Q: What is the target, and where does the antibody sit?

A: It is a DUF7683 domain-containing protein from Mycobacteriaceae. The site combines strand residues with loops bearing acidic, aromatic and proline side chains.

Q: The target sequence is: MLSWWLQGFDRTTERLVQETHLPRLTVAAIRAILNVDDDIPVEPFDFDIPNLDAVRALAAYADEPAAIDETLIYQLGCYEAS

The starting antibody Fv is: VH: QVQLQQSGPELVRPGASVKMSCKASGYTFGKEEMHWVKQRPGQALEWIGMIVIEWGYATLNQKFRGKATLNVDKSSNTAYMQLSSLTSEDSAVYYCARYFLLRLYWGQGTTLTVSS VL: DIQMTQSPASLSASVGETVTITCRASENINKFLTWYQQKQGKSPQLLVYNANILAEGVPSRFSGSGSGTQFSLKINSLQPEDFGGYFCQHKSPSYVTFGGGTKLEVK

In silico complex, binder last:
Amino acid sequence: MLSWWLQGFDRTTERLVQETHLPRLTVAAIRAILNVDDDIPVEPFDFDIPNLDAVRALAAYADEPAAIDETLIYQLGCYEAS
Amino acid sequence: QVQLQQSGPELVRPGASVKMSCKASGYTFGKEEMHWVKQRPGQALEWIGMIVIEWGYATLNQKFRGKATLNVDKSSNTAYMQLSSLTSEDSAVYYCARYFLLRLYWGQGTTLTVSS
Amino acid sequence: DIQMTQSPASLSASVGETVTITCRASENINKFLTWYQQKQGKSPQLLVYNANILAEGVPSRFSGSGSGTQFSLKINSLQPEDFGGYFCQHKSPSYVTFGGGTKLEVK
Repeated sequence: MLSWWLQGFDRTTERLVQETHLPRLTVAAIRAILNVDDDIPVEPFDFDIPNLDAVRALAAYADEPAAIDETLIYQLGCYEAS
Repeated sequence: QVQLQQSGPELVRPGASVKMSCKASGYTFGKEEMHWVKQRPGQALEWIGMIVIEWGYATLNQKFRGKATLNVDKSSNTAYMQLSSLTSEDSAVYYCARYFLLRLYWGQGTTLTVSS
Repeated sequence: DIQMTQSPASLSASVGETVTITCRASENINKFLTWYQQKQGKSPQLLVYNANILAEGVPSRFSGSGSGTQFSLKINSLQPEDFGGYFCQHKSPSYVTFGGGTKLEVK
């Protein structure tokens, strides 16, 4: 089962330090927020998130409020739930 | 972080095909985008395409459709590129590069010489 | 597709001078621009990513700036080892675009 995650990485160590599950995120919302063309599948990619407004827009699809750390590099990815 | 080891130099005749490899090792996370780049002597870099190792999904620059084919062996974390119908215009250094966190991490390059 | 226009294509300067290389994107790319140095016969080496973040081990005389469509790499007080090739890179989800490169030569 695939699920969407907002992932924050430490820019110095390059390690994942923050994960937020986005259970309500839809493909349509991803394409709108990240400007992804319709002919590109979304599931194979880890998307770089261009600005904090986009991070906040995606985080709104979490069940609980996520703290946004401006020092991190954020990506959106689709992964198999374990 | 990630380390990339490319296959050795190739000397081939026109009309042949060649397959080169790029093995990734070290820390890896996520979908692992492996990119391929061409550089002819004294010229700018040209993006050939990319393959997502975890999914086997590939996209190519339109210029290289019919010329390049990208594949992956996920079990060995190795990406492959095959170039077909070789001409002297294909003589170049070919780099693999892993994309992670807004930047590319480059392999050492594979030199291809197409000569009669 | 987004196009990257890099200038100048070649540049002559003396040790100790300050130089600036520019890249222009055909549309807004936020801060998704990266600078590399490439010595002849070598793989590209990362200098600056996310427009202005200096890579580990890169001397502080290098700096990047810009956002949106206009970006610059500045090299203060050139050293002999700074002569060589420079290029910018942008990545969209489905492709990568490189600038045409700048050859920095000793005057």

How should I read the results?

A: All structures and binding outcomes here are computational estimates, with nothing measured. Each step is compared with the parent, the best design so far. Antibody residues are marked VH or VL and numbered sequentially along each chain; unmarked residues are the target's.

Q: What does VH Ile53Arg do?

A: It is predicted to improve binding and joins the parent. Neither side chain contacts the target steadily, and VL Tyr49 loses a hydrogen bond to the Arg11 backbone, so the contacts don't explain the gain.

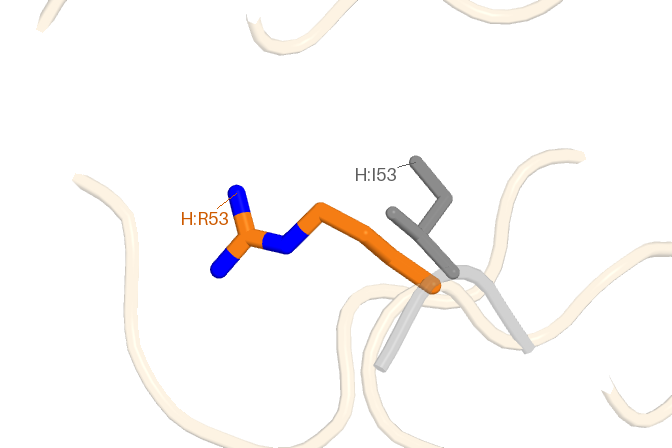
VH Ile53Arg, old side chain gray and new orange, with no target residue (blue in other close-ups) near enough to draw. These views use one predicted model apiece and draw its polar contacts as dashes; the discussion ignores those that don't recur across predictions.

Q: And VH Phe100Ile and Leu101Phe with VL Tyr49Phe?

A: Predicted binding is greatly reduced. VH Phe100 rests against Phe9 and Glu14, whereas isoleucine only grazes Glu14. The other two positions keep their partners. Losing an aromatic pairing may matter, but this step doesn't isolate it.

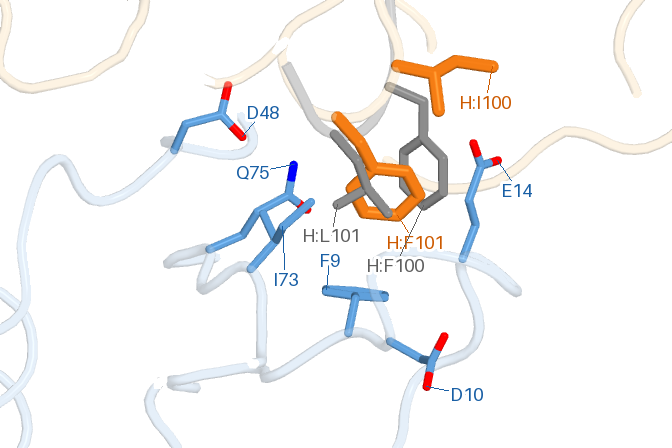
VH Leu101Phe and Phe100Ile with target Phe9, Glu14, Ile73 and Gln75.

Q: What about VH Val52Ile?

A: Predicted binding is essentially unchanged, so the parent stays. The extra carbon turns glancing contact with Pro44 and Phe45 into packing, without evident benefit.

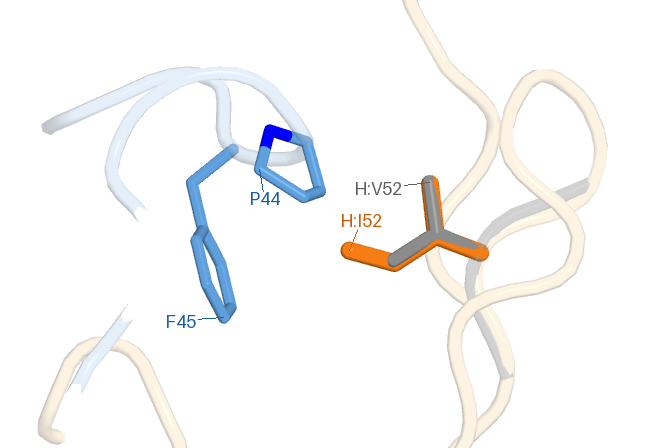
VH Val52Ile with target Pro44 and Phe45.

Q: How do VH Gly30Ala, Glu33Pro and Tyr105Ser fare?

A: They underperform badly in silico. The proline packs against Phe45, but the alanine has no steady contact and the serine drops tyrosine's hydrogen bond to Glu14. VH Lys31 also loses hydrogen bonds to Phe45 and Asp46, perhaps because removing glycine and adding proline constrains its loop.

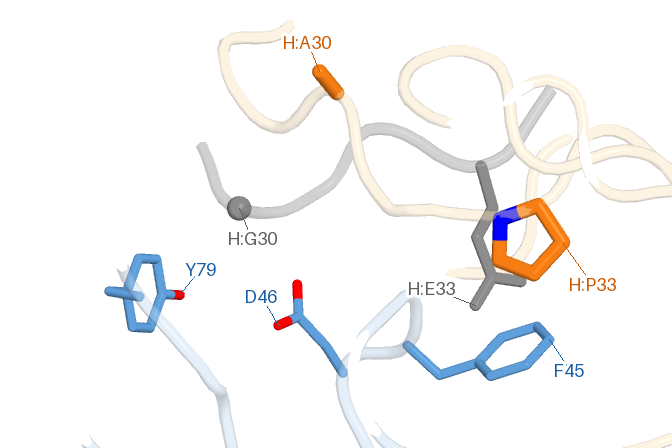
VH Glu33Pro and Gly30Ala with target Phe45, Asp46 and Tyr79.

Q: Suppose VH Val52Ile comes with VL Asn30Tyr and Ser94Gly?

A: That design is predicted to bind more tightly, and all three mutations carry forward. VL Tyr30 keeps the Pro50 contact and reaches Asn35 with a hydrogen bond. VH Ile52 lies against Pro44 and Phe45, while VL Gly94 only brushes Phe45 and its neighbour VL Pro93 gains Ile40. Since the isoleucine alone is neutral, the VL changes probably contribute.

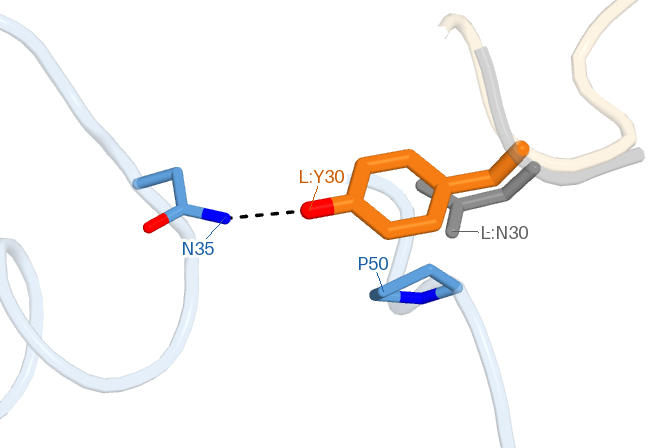
VL Asn30Tyr with target Asn35 and Pro50.

Q: What follows from VH Lys31Asn and Trp55Tyr with VL Gly94Ser?

A: Predicted binding is sharply reduced, and the complex cannot be modelled confidently. In the parent, VH Lys31 hydrogen-bonds to the backbones of Glu43, Phe45 and Cys78 and forms a salt bridge with Asp46, while VH Trp55 covers Leu2, Glu43 and Pro44. Without a reliable structure, what replaces those contacts is unknown.

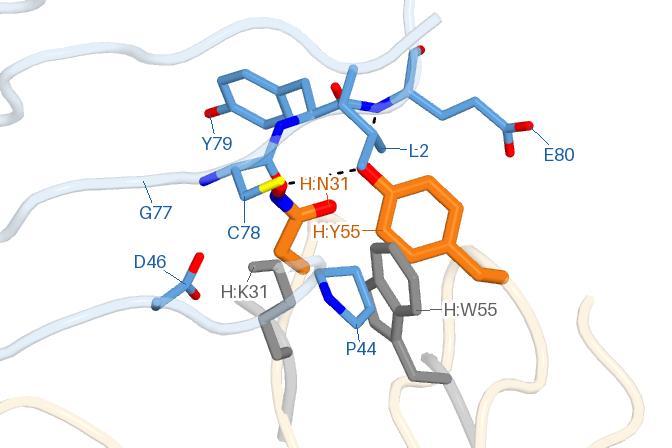
VH Lys31Asn and Trp55Tyr with target Leu2, Pro44, Asp46 and Cys78.

Q: And VL Ile53Leu alone?

A: It matches the parent in silico and is not kept. Both isomers lean on Arg11, and an added hydrogen bond from VH Arg103 to that residue's backbone brings no clear gain.

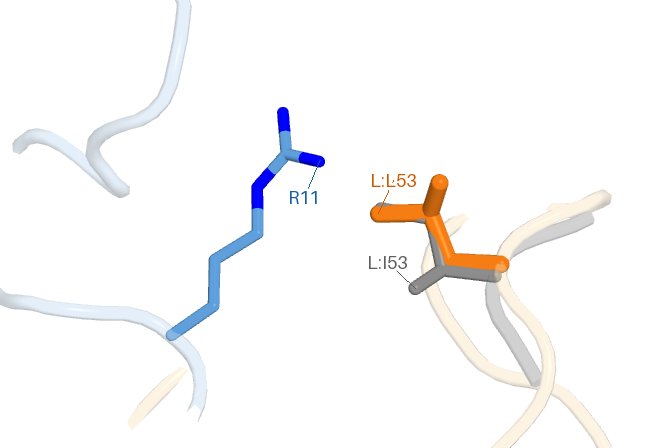
VL Ile53Leu with target Arg11.

Q: What of VH Tyr27Phe, Ile52Leu and Tyr105Phe?

A: Together they are predicted to impair binding severely. The leucine still meets Pro44 and Phe45, but VH Phe27 loses faint contacts with Glu14, Arg15 and Leu16, and VH Phe105 has no hydroxyl to offer Glu14. Both replacements of VH Tyr105 accompany large losses, suggesting that its hydrogen bond matters, though neither comes alone.

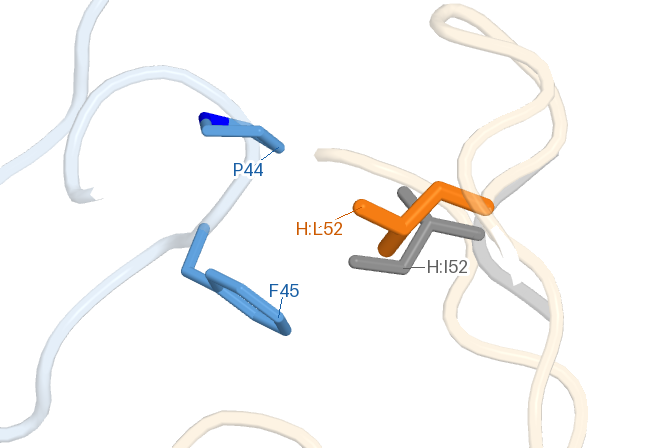
VH Ile52Leu with target Pro44 and Phe45.

Q: How about VH Leu101Phe with VL Tyr30Ser and Tyr49His?

A: This variant is predicted to bind far more weakly. VH Leu101 fits among Phe9, Glu14, Ile73 and Gln75; the bulkier ring keeps only Ile73 and picks up Asp48. The short VL Ser30 gives up Asn35 and Pro50, and VL His49 loses marginal contacts. The cost may be shared between chains.

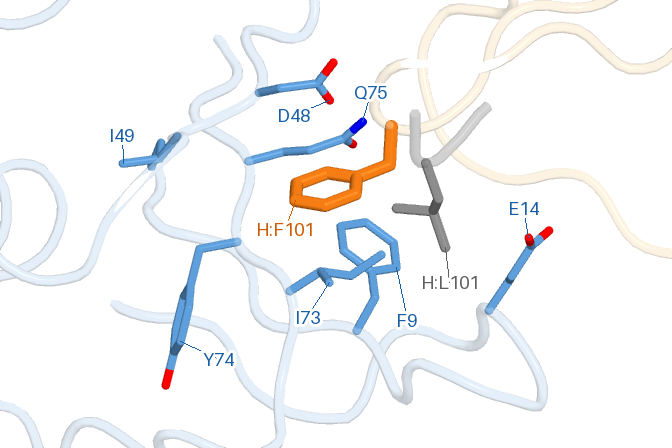
VH Leu101Phe with target Phe9, Glu14, Asp48, Ile73 and Gln75.

Q: What happens with VH Ile52Tyr and Leu102Met plus VL Phe32Val?

A: The design underperforms by a wide margin in silico. The tyrosine adds hydrogen bonds to Asp46 and the Pro44 backbone, but the methionine loses packing against Asp48 and Ile73. The valine retains Pro50 while releasing Asp48 and Ile49, and VH Lys31 loses Glu43 and Pro44. The new hydrogen bonds apparently cannot offset so much lost contact.

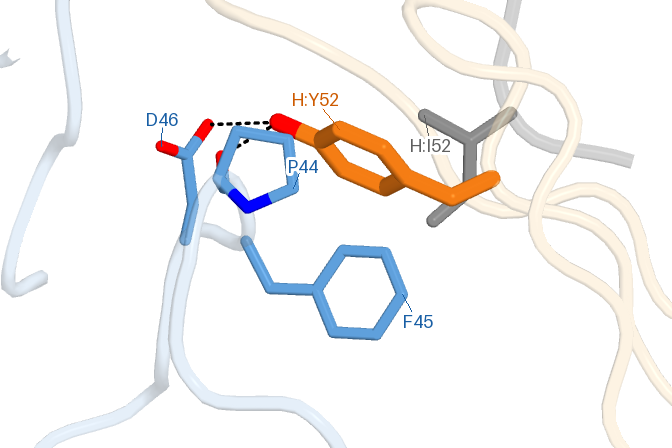
VH Ile52Tyr with target Pro44, Phe45 and Asp46.

Q: And VH Glu32Asn with VL Leu33Val and Ala55Gly?

A: This combination outperforms the parent in silico and replaces it. None of these positions touches the target steadily, before or after, so contacts offer no explanation. Removing a negative charge near an acidic site might help, as might subtle loop adjustments.

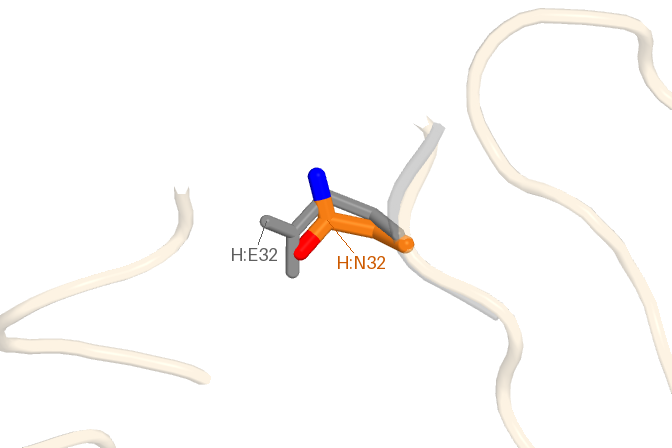
VH Glu32Asn, with no target residue close enough to show.

Q: What does VH Tyr57Thr do?

A: It is predicted to impair binding greatly. Tyrosine spans Pro41, Pro44 and Phe45, while threonine only skims Pro44. VH Lys31 and Met50 lose contacts too. This single mutation suggests that a broad ring suits the proline-rich patch and supports nearby interactions.

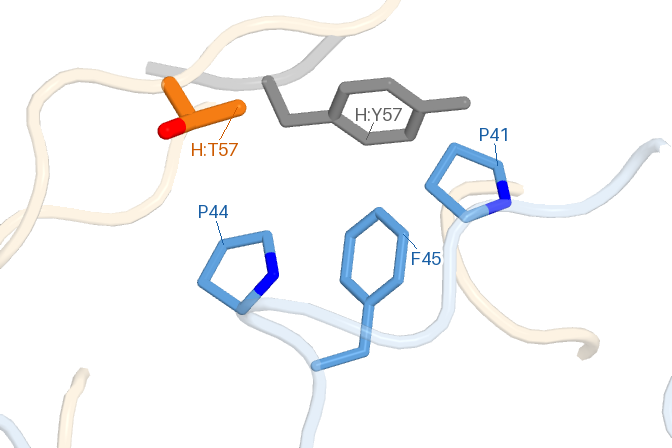
VH Tyr57Thr with target Pro41, Pro44 and Phe45.

Q: What about VH Phe29Tyr and Lys31Asn with VL Asn52Asp?

A: Predicted binding is about the same, and the parent stands. The tyrosine keeps Phe9 and Leu16, adding Arg15 and a hydrogen bond to the Leu16 backbone. The asparagine trades lysine's three bonds to the target backbone for bonds to Pro44 and Asp46, while VL Asp52 makes no steady contact. VH Lys31 thus seems replaceable, at least in this company.

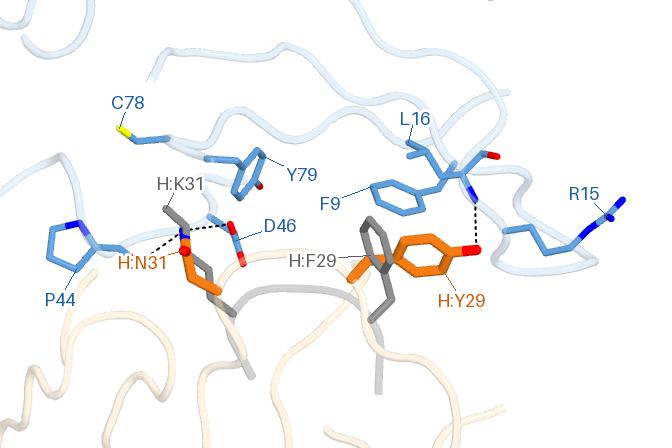
VH Lys31Asn and Phe29Tyr with target Phe9, Arg15, Leu16, Pro44 and Asp46.

Q: How does VH Arg103Tyr fare with VL Tyr30Thr and Phe32Leu?

A: The design is predicted to bind more weakly. Arginine's salt bridge with Glu14 becomes a hydrogen bond, VL Thr30 loses Pro50, and VL Leu32 keeps Pro50 but not Asp48 or Ile49. Lost charge pairing and smaller VL side chains could both contribute.

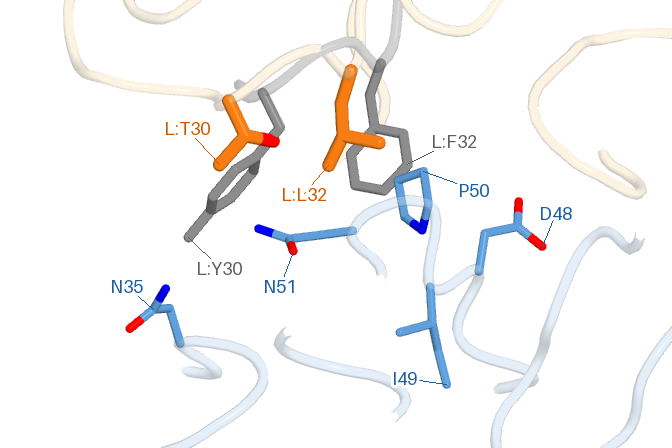
VL Phe32Leu and Tyr30Thr with target Asn35, Asp48, Ile49 and Pro50.

Q: And VL Ile53Leu on the present parent?

A: Predicted binding is again effectively unchanged, so isoleucine stays. Leucine sits more snugly against Arg11, and VL Tyr30 regains an Asn35 hydrogen bond that this parent lacks, suggesting neither contact is decisive.

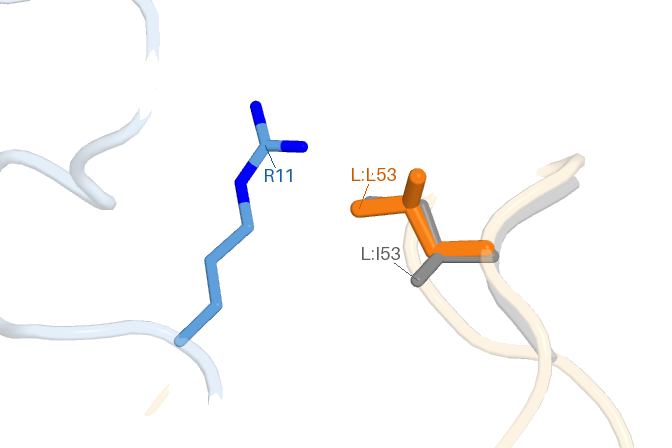
VL Ile53Leu beside target Arg11.

Q: What comes of VH Phe29Leu and Leu101Phe with VL Phe32Ser?

A: Predicted binding is much reduced. VH Leu29 loses Leu16 and scarcely reaches Phe9, VH Phe101 retains only Ile73, and VL Ser32 merely grazes Pro50. Packing thins in three places, so no single mutation can be blamed.

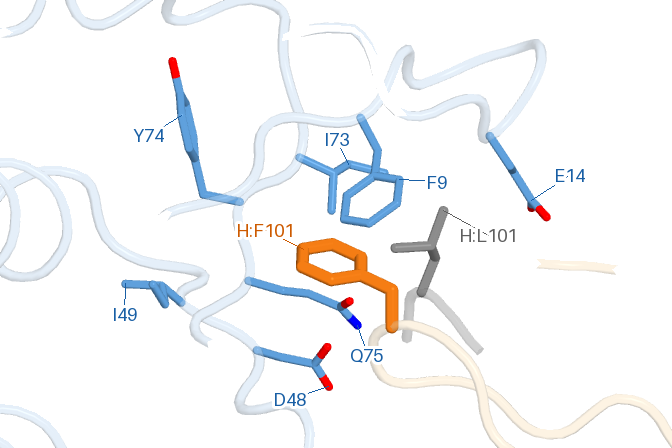
VH Leu101Phe with target Phe9, Glu14, Ile73 and Gln75.

Q: Which design is best overall?

A: The one carrying VH Glu32Asn, Val52Ile and Ile53Arg with VL Asn30Tyr, Leu33Val, Ala55Gly and Ser94Gly. It is predicted to bind far more tightly than the start, with a confidently modelled interface.

Its sequence is: VH: QVQLQQSGPELVRPGASVKMSCKASGYTFGKNEMHWVKQRPGQALEWIGMIIREWGYATLNQKFRGKATLNVDKSSNTAYMQLSSLTSEDSAVYYCARYFLLRLYWGQGTTLTVSS VL: DIQMTQSPASLSASVGETVTITCRASENIYKFVTWYQQKQGKSPQLLVYNANILGEGVPSRFSGSGSGTQFSLKINSLQPEDFGGYFCQHKSPGYVTFGGGTKLEVK

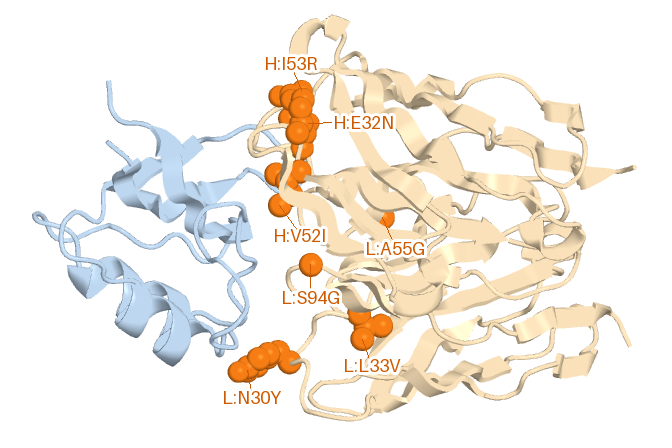
The final complex, target pale blue and antibody pale orange, with side chains that differ from the start as orange spheres.

Q: So what does this target want from a binder?

A: The predictions favor broad rings over Pro41, Pro44 and Phe45, most clearly VH Tyr57, accompanied by VH Trp55 and the nonpolar VH Met50 and Ile52. Beside them, VH position 31 suits a hydrogen-bond donor.

Evidence elsewhere comes from grouped mutations and is less certain. It favors aromatics at VH 29 and 100 against Phe9, leucines at VH 101 and 102 around Ile73, and aromatics at VL 30 and 32 over Pro50. The acids take polar partners: VH Arg103 and Tyr105 for Glu14, and the unvaried VH Tyr99 for Asp48.

The predictions argue against shrinking the contacting rings, removing the VH Tyr105 hydroxyl or placing phenylalanine at VH 101. They favor preserving this core while varying its edges and positions without direct contact.